# Nanobody substitutions against a Streptomyces sensor histidine kinase

Target, a Streptomyces sensor histidine kinase (possibly one domain): MDGGRVRGHAAVPVELDLRLPSERVPERLEVAAYYVTSECLTNAAKHAHARVVQVAARVRDDVLELTVRDDGVGGADPGRGSGLIGLIDRVEAIGGKLAVGSPPGEGTTVDVRLPLAGSSPGL

Starting nanobody, numbered sequentially: EVQLVESGGGVVQPGGSLRLSCVASRIDISETIMAWYRQTPGNQRDWLATISSFGVTFYADSVKGRFTVSRDNAKNTVYLQMNSLRPEDTALYYCRDTVFDYWGQGTLVTVSS

A model of the two together, with the target as the first chain:
């Protein structure tokens, strides 16, 4: 017996390092960054058994750079799991790029770049 | 073929410093997430530090404050600056491309009094 304690709900702790300019980041990029971060937190809590998630965001050279890392089980594959495909699609739809490093047993790191300059769709 | 080549290992006294380099060829490190690991005989490789494609860094608790990972994209190189070295830091040190899953062959660091 584990002393009769009922399993509680535990949120994974999040450490933030946000270095954003005084100028507003465009709303569409804020929404995308929020969406990516939320999905990564969900994955860390539900699938990775992570003890901590680290989120870093900054703007450099007119690009919003977002990194989300968990210390969980890793093994996330962008080619598998509909959640990662959805993240890639959303990021690319607004002209961004996403990379995933997720070695099994060693956590997951997701890098996203979102260009701040609104460019015309192809031409 | 992709190659990651570590260098800068050697013998150092406790409290000393070393700077490891990981030079990449046939892969552009500016587009990937790089990490450092170490391994002692008979043990699993331990993760030490990760540097994102943007230069954002993450560290294992055991090395936080003593080790610093950095990158120089113009030289296609990642560095591990190791300060305040201890005998338990003695290990074979590896760099890794975590997105495309390439490993270096390692460089040996020995910390002995």
């Amino acid at each position: 017996m584990d002393g009769g304690r009922v399993r509680g709900h535990a949120a994974v702790p999040v450490e933030l390092d946000l270095r954003l300019p005084s100028e507003r980041v465009p709303e569409r990029l804020e929404v995308a960054a929020y969406y990516v971060t939320s999905e990564c937190l969900t994955n860390a809590a539900k699938h990775a058994h992570a003890r901590v998630v680290q989120v870093a965001a900054r703007v450099r050279d007119d690009v919003l750079e977002l990194t989300v890392r968990d210390d969980g089980v890793g093994g996330a594959d962008p080619g598998r799991g509909s959640g990662l495909i959805g993240l890639i699609d959303r990021v690319e739809a607004i002209g961004g790029k996403l990379a995933v490093g997720s070695p099994p047993g060693e956590g997951t790191t997701v890098d996203v770049r979102l260009p701040l300059a609104g460019s015309s769709p192809g031409l | 073929e992709v190659q990651l080549v570590e260098s800068g290992g050697g013998v150092v006294q406790p409290g000393g410093s070393l700077r490891l380099s990981c030079v990449a060829s046939r892969i552009d490190i500016s587009e990937t997430i790089m990490a450092w690991y170490r391994q002692t005989p008979g043990n699993q490789r331990d993760w030490l530090a990760t540097i994102s494609s943007f230069g954002v860094t993450f560290y294992a608790d055991s090395v936080k404050g003593r080790f610093t990972v950095s990158r120089d994209n113009a030289k296609n190189t990642v560095y591990l600056q190791m300060n305040s070295l201890r005998p338990e830091d003695t290990a074979l040190y590896y760099c890794r491309d975590t997105v495309f899953d390439y490993w270096g062959q390692g460089t040996l660091v020995t910390v002995s009094s």

All structures and binding effects here are predictions, and experiments might show otherwise.

## The CDR3 and CDR2 loops

Problem: Might the nanobody's T98→P mutant be expected to bind more poorly?

Solution: Yes, much poorer binding is expected than for the starting design, our reference. In CDR3, T98 rests against target P103, whereas the mutant cannot be placed reliably. Proline may bend the loop unfavourably.

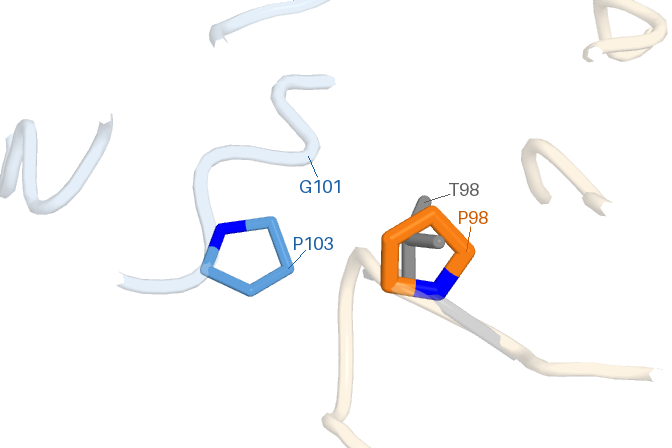
T98→P beside target G101 and P103, with the old side chain gray, the new one orange and target residues blue. In every panel, a dashed line is a polar contact in that particular model; a bond that most other predictions lack is treated as absent in the text.

Problem: True or false: S52→Q would cost the nanobody some binding.

Solution: True, a large loss is predicted. S52 in CDR2 sits against target T67, and with glutamine no convincing complex emerges. The longer side chain probably lacks room.

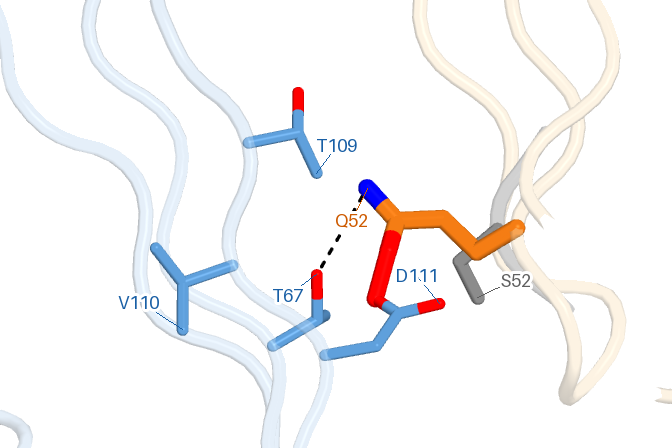
S52→Q with target T67, T109, V110 and D111.

Problem: How would you characterise the impact of F54→W on the bound state?

Solution: The modelled bound state is stabilised, and this mutant becomes the reference. Both CDR2 residues touch target E65 and L66 and make a backbone hydrogen bond to R58. Tryptophan trades contact with target D111, V112 and R113 for A56, A57, R58 and T67, and hydrogen-bonds to T67. Its broader ring, which carries an NH donor, plausibly suits this partly polar surface.

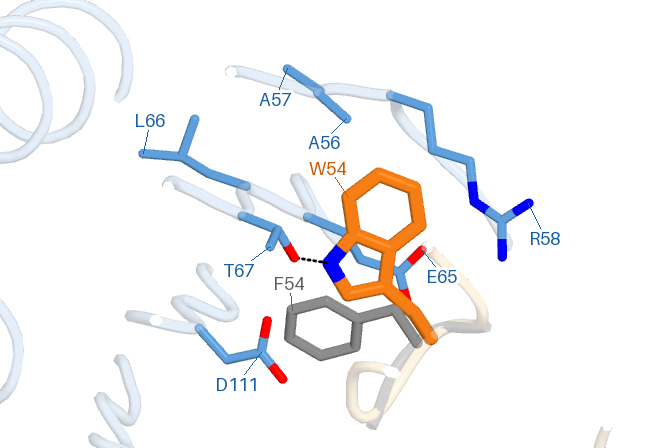
F54→W with target A56 to R58, E65 to T67, and D111.

Problem: Does V99→Q favour or disfavour binding?

Solution: It strongly disfavours predicted binding. The CDR3 valine leans on target A99, while glutamine only grazes that strand. Nanobody W54 shifts its contacts, and framework Y37 loses its hydrogen bond to target E106, suggesting a disturbance across the interface.

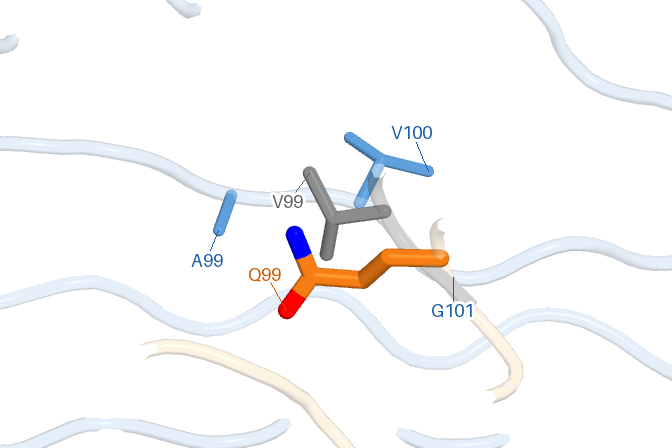
V99→Q with target A99, V100 and G101.

## CDR3 and the edge of CDR1

Problem: Is R96→M predicted to strengthen or weaken binding?

Solution: Neither; predicted binding stays about the same, and the reference keeps arginine. Either CDR3 side chain lies against target P103, although nanobody Y37 loses its bond to target E106 in the mutant. A long, flexible chain seems sufficient, even without charge.

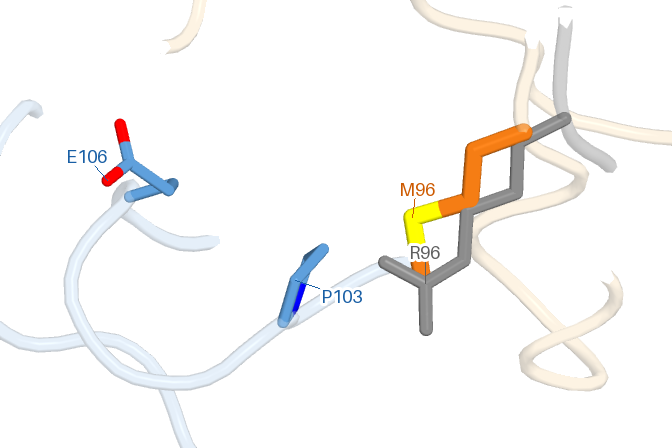
R96→M with target P103 and E106.

Problem: Might T32→A be expected to bind more poorly?

Solution: No; predicted binding is similar, and the reference stands. Neither residue at this CDR1 position holds a lasting contact. Nanobody E31 and I33 gain contacts with target K97 and A99 respectively, without evident benefit.

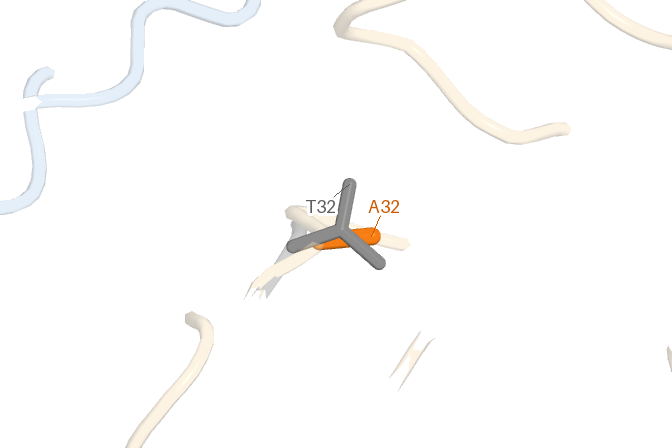
T32→A, with no target residue near enough to draw.

Problem: True or false: R96→Y would cost some binding.

Solution: True, the prediction is weaker binding. Tyrosine still meets target P103, and nanobody Y37 loses its bond to target E106. Methionine does the same without penalty, so these contacts do not explain the difference.

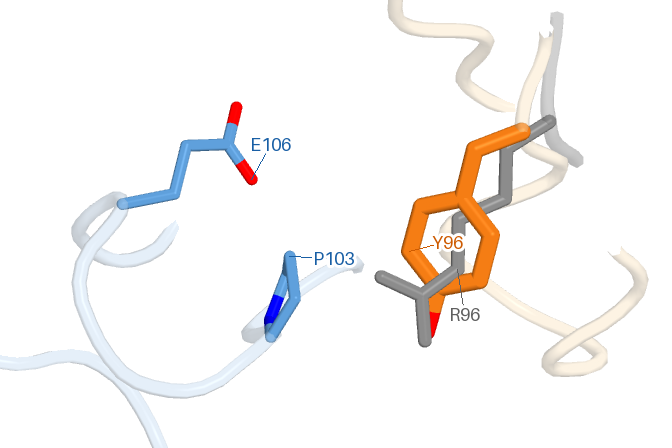
R96→Y with target P103 and E106.

Problem: What impact does V99→I have on the bound state?

Solution: The computed bound state is greatly destabilised. Isoleucine merely brushes target A99 to G101, losing valine's closer fit against A99, and nanobody W54 leaves target A57. Since polar and hydrophobic replacements both suffer, their extra size is the likely cause.

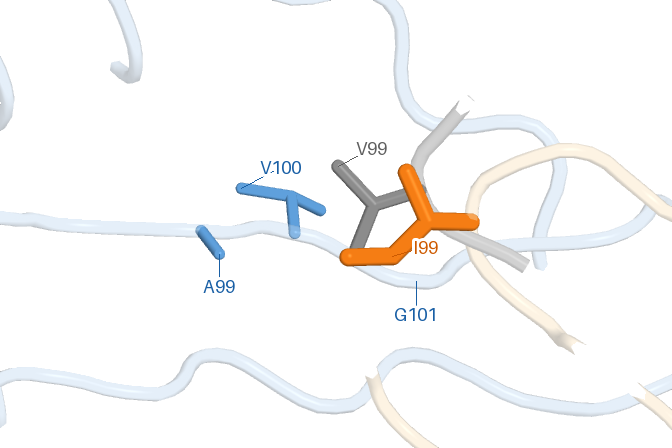
V99→I with target A99, V100 and G101.

Problem: Would you say R96→I favours or disfavours binding?

Solution: It heavily disfavours binding in the prediction. Unlike arginine, isoleucine scarcely reaches target P103. Hydrogen bonds from nanobody Y37 to target E106 and from the W54 backbone to target R58 also disappear. A short, branched side chain may lack the reach that arginine and methionine share.

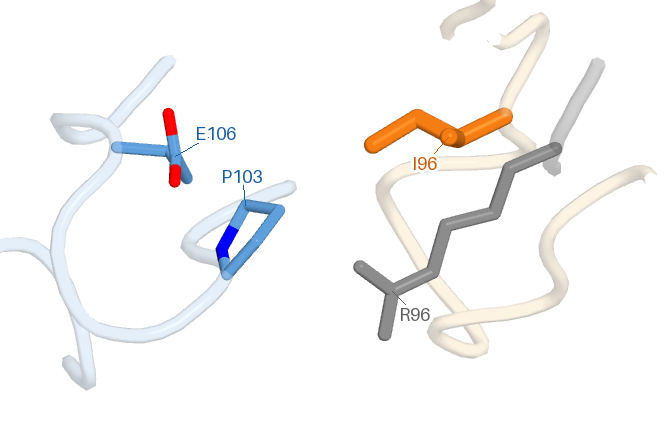
R96→I with target P103 and E106.

## The target's strands around T67 and D111

Problem: Is S52→R predicted to strengthen or weaken binding?

Solution: It is predicted to weaken it severely. The reference serine both touches and hydrogen-bonds to target T67, while arginine leaves the nanobody without a dependable placement. As with glutamine, crowding is the likely reason.

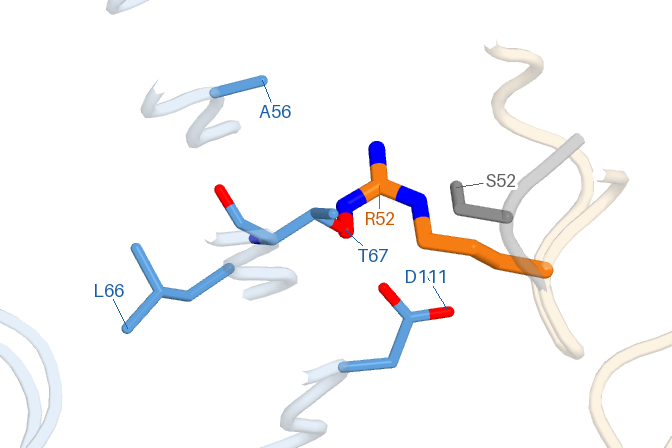
S52→R with target A56, L66, T67 and D111.

Problem: Might I33→V be expected to bind more poorly?

Solution: Yes, poorer binding is expected. I33 in CDR1 spans target V100, T109 and D111. Valine, one carbon smaller, misses V100, and a new hydrogen bond from nanobody W54 to target D111 apparently cannot compensate.

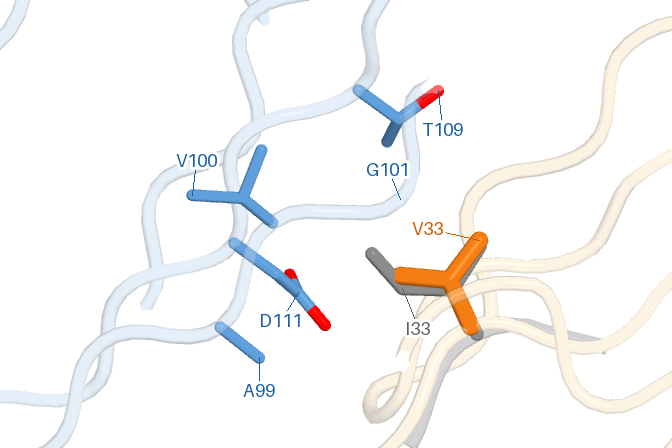
I33→V with target A99 to G101, T109 and D111.

Problem: True or false: W54→E would sacrifice some binding.

Solution: True, and the predicted loss is large. Tryptophan covers target A56 to R58 and E65 to T67, but glutamate yields no credible bound arrangement. It removes the broad ring and may be repelled by target E65 and D111.

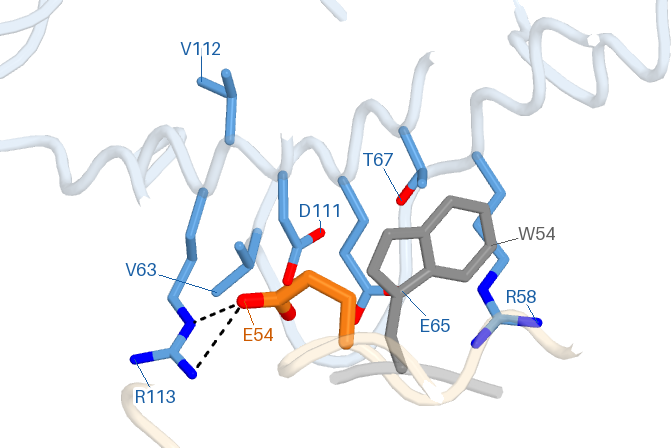
W54→E with target R58, E65, T67, D111 and R113.

## The E106 loop and the neighbouring strands

Problem: How would you describe the effect of T98→S on the bound state?

Solution: The modelled bound state is stabilised, so T98→S joins F54→W in the reference. Serine keeps the contact with target P103 and adds a hydrogen bond to E106, perhaps because dropping the methyl frees the hydroxyl to turn. Nanobody T50 also bonds to target E106, and framework D61 forms a salt bridge with target R51, though W54 loses its backbone bond to target R58.

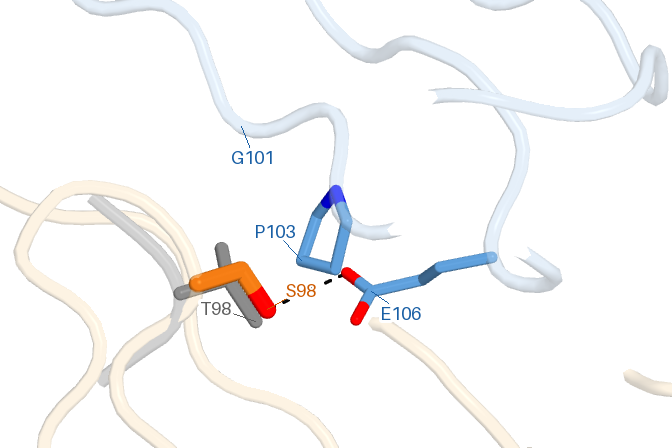
T98→S with target G101, P103 and E106.

Problem: Does F58→Y favour or disfavour binding?

Solution: It does neither in the prediction, and phenylalanine stays. Both CDR2 rings lie on target Q54, T67 and R69, and the added hydroxyl finds no bonding partner. Nanobody V56 loses target T67, and D61 its salt bridge, at no apparent cost.

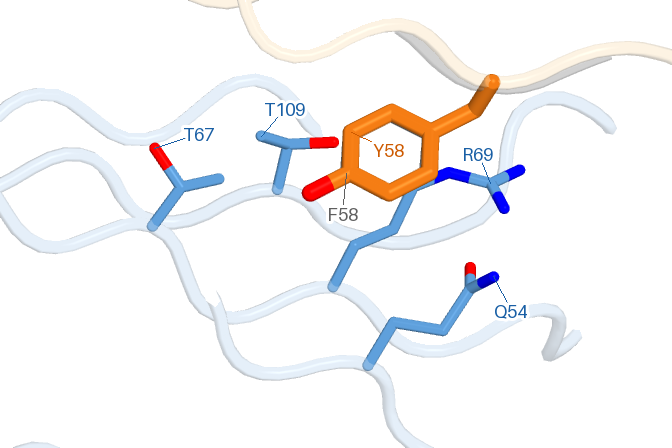
F58→Y with target Q54, T67, R69 and T109.

Problem: Is V56→G predicted to strengthen or weaken binding?

Solution: It is predicted to weaken it greatly. The CDR2 valine covers target A56 and T67, whereas glycine keeps no steady contact and may loosen the loop. The links from nanobody D61 to target R51 and from S98 to target E106 also go.

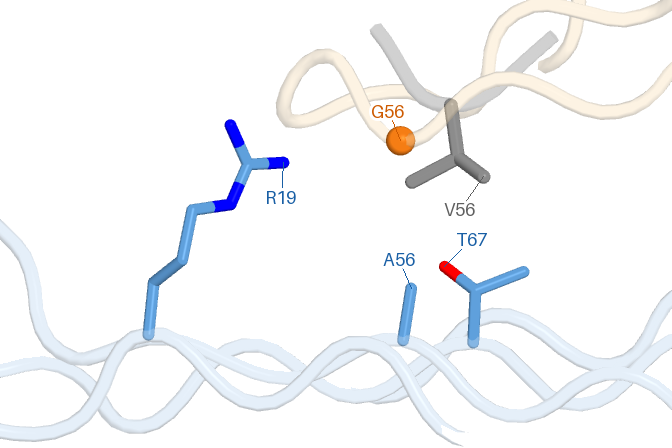
V56→G with target R19, A56 and T67.

Problem: Might I33→Y be expected to bind more poorly?

Solution: Yes, far poorer binding is expected. Isoleucine's fit against target V100, T109 and D111 gives way to an uncertain placement. Tyrosine is probably too bulky, just as valine seems too small.

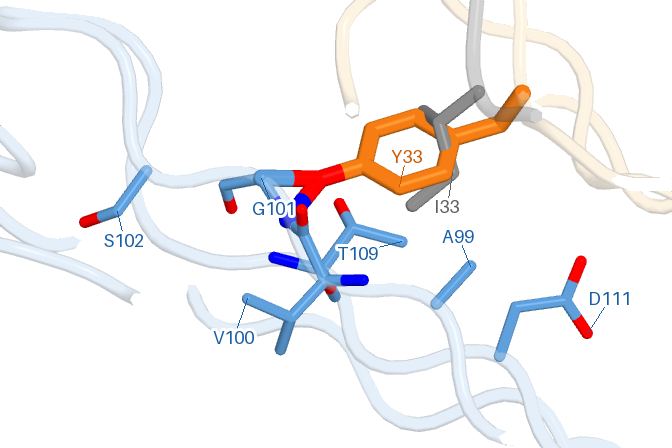
I33→Y with target A99 to S102, T109 and D111.

Problem: True or false: W54→Y would cost some binding.

Solution: True, computed binding falls. Tyrosine keeps target E65 but moves to D111, V112 and R113, much like phenylalanine, and bonds to the R113 backbone. Nanobody S52 loses target T67, and T50 its bond to target E106. An aromatic ring alone seems unable to match tryptophan.

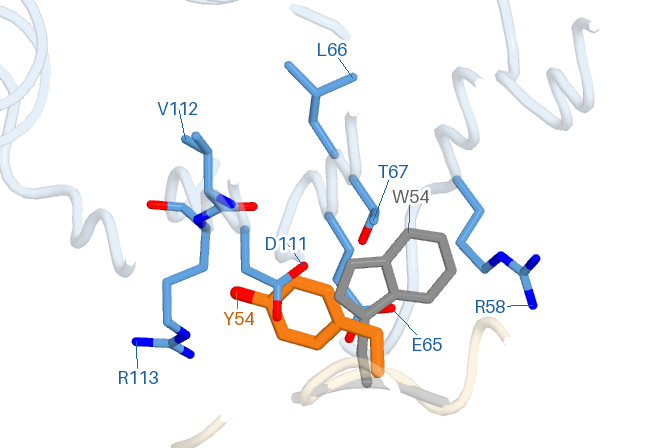
W54→Y with target R58, E65 to T67, and D111 to R113.

Problem: How would you characterise the impact of D101→S on the bound state?

Solution: The predicted bound state is essentially unaltered, and aspartate stays. Neither CDR3 residue engages the target consistently, which may be why the charge matters little.

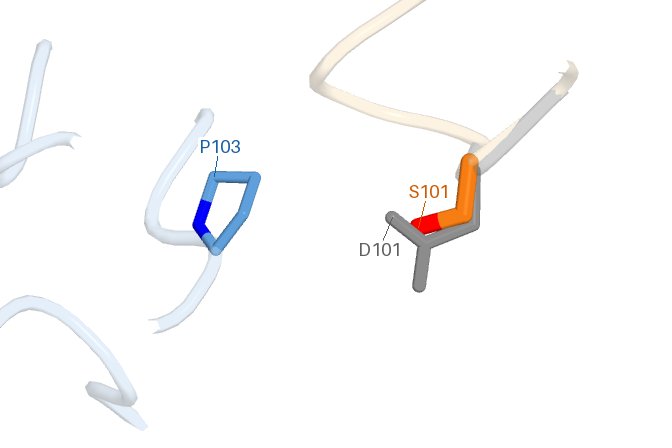
D101→S with target P103.

## The whole interface

The best design is F54→W/T98→S, predicted to bind far better than the start, with a confidently modelled interface.

Final sequence: EVQLVESGGGVVQPGGSLRLSCVASRIDISETIMAWYRQTPGNQRDWLATISSWGVTFYADSVKGRFTVSRDNAKNTVYLQMNSLRPEDTALYYCRDSVFDYWGQGTLVTVSS

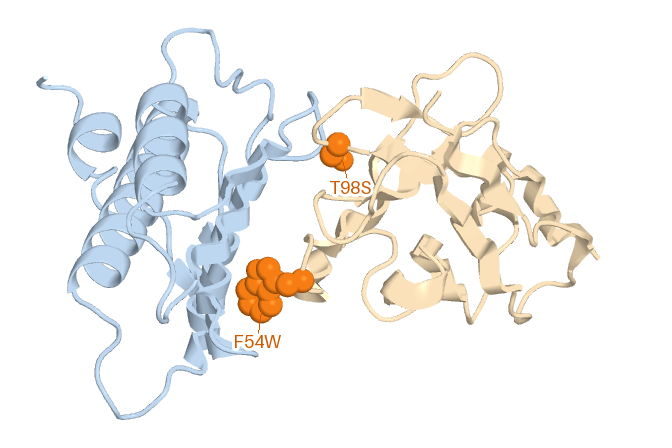
The final complex, with the target pale blue, the nanobody pale orange and the F54→W/T98→S side chains as orange spheres.

Across the target's strands, the predictions favour closely fitted nanobody side chains: tryptophan at 54, a small serine at 52 against target T67, valine at 56 and isoleucine at 33. Position 58 accepts phenylalanine or tyrosine, while 99 prefers valine to either larger residue tried. Nanobody S53, never varied, hydrogen-bonds to target D111.

At the target's loop, they favour a long, flexible arginine or methionine at nanobody position 96 against target P103. Serine at 98 joins nanobody Y37 and T50 in offering hydrogen bonds to target E106.

They argue against bulk at nanobody positions 33, 52 and 99, trimming at 33, 54 or 56, glutamate at 54, tyrosine or isoleucine at 96, and proline at 98. The substitutions at 32 and 101, which make no steady contact, leave predicted binding about the same.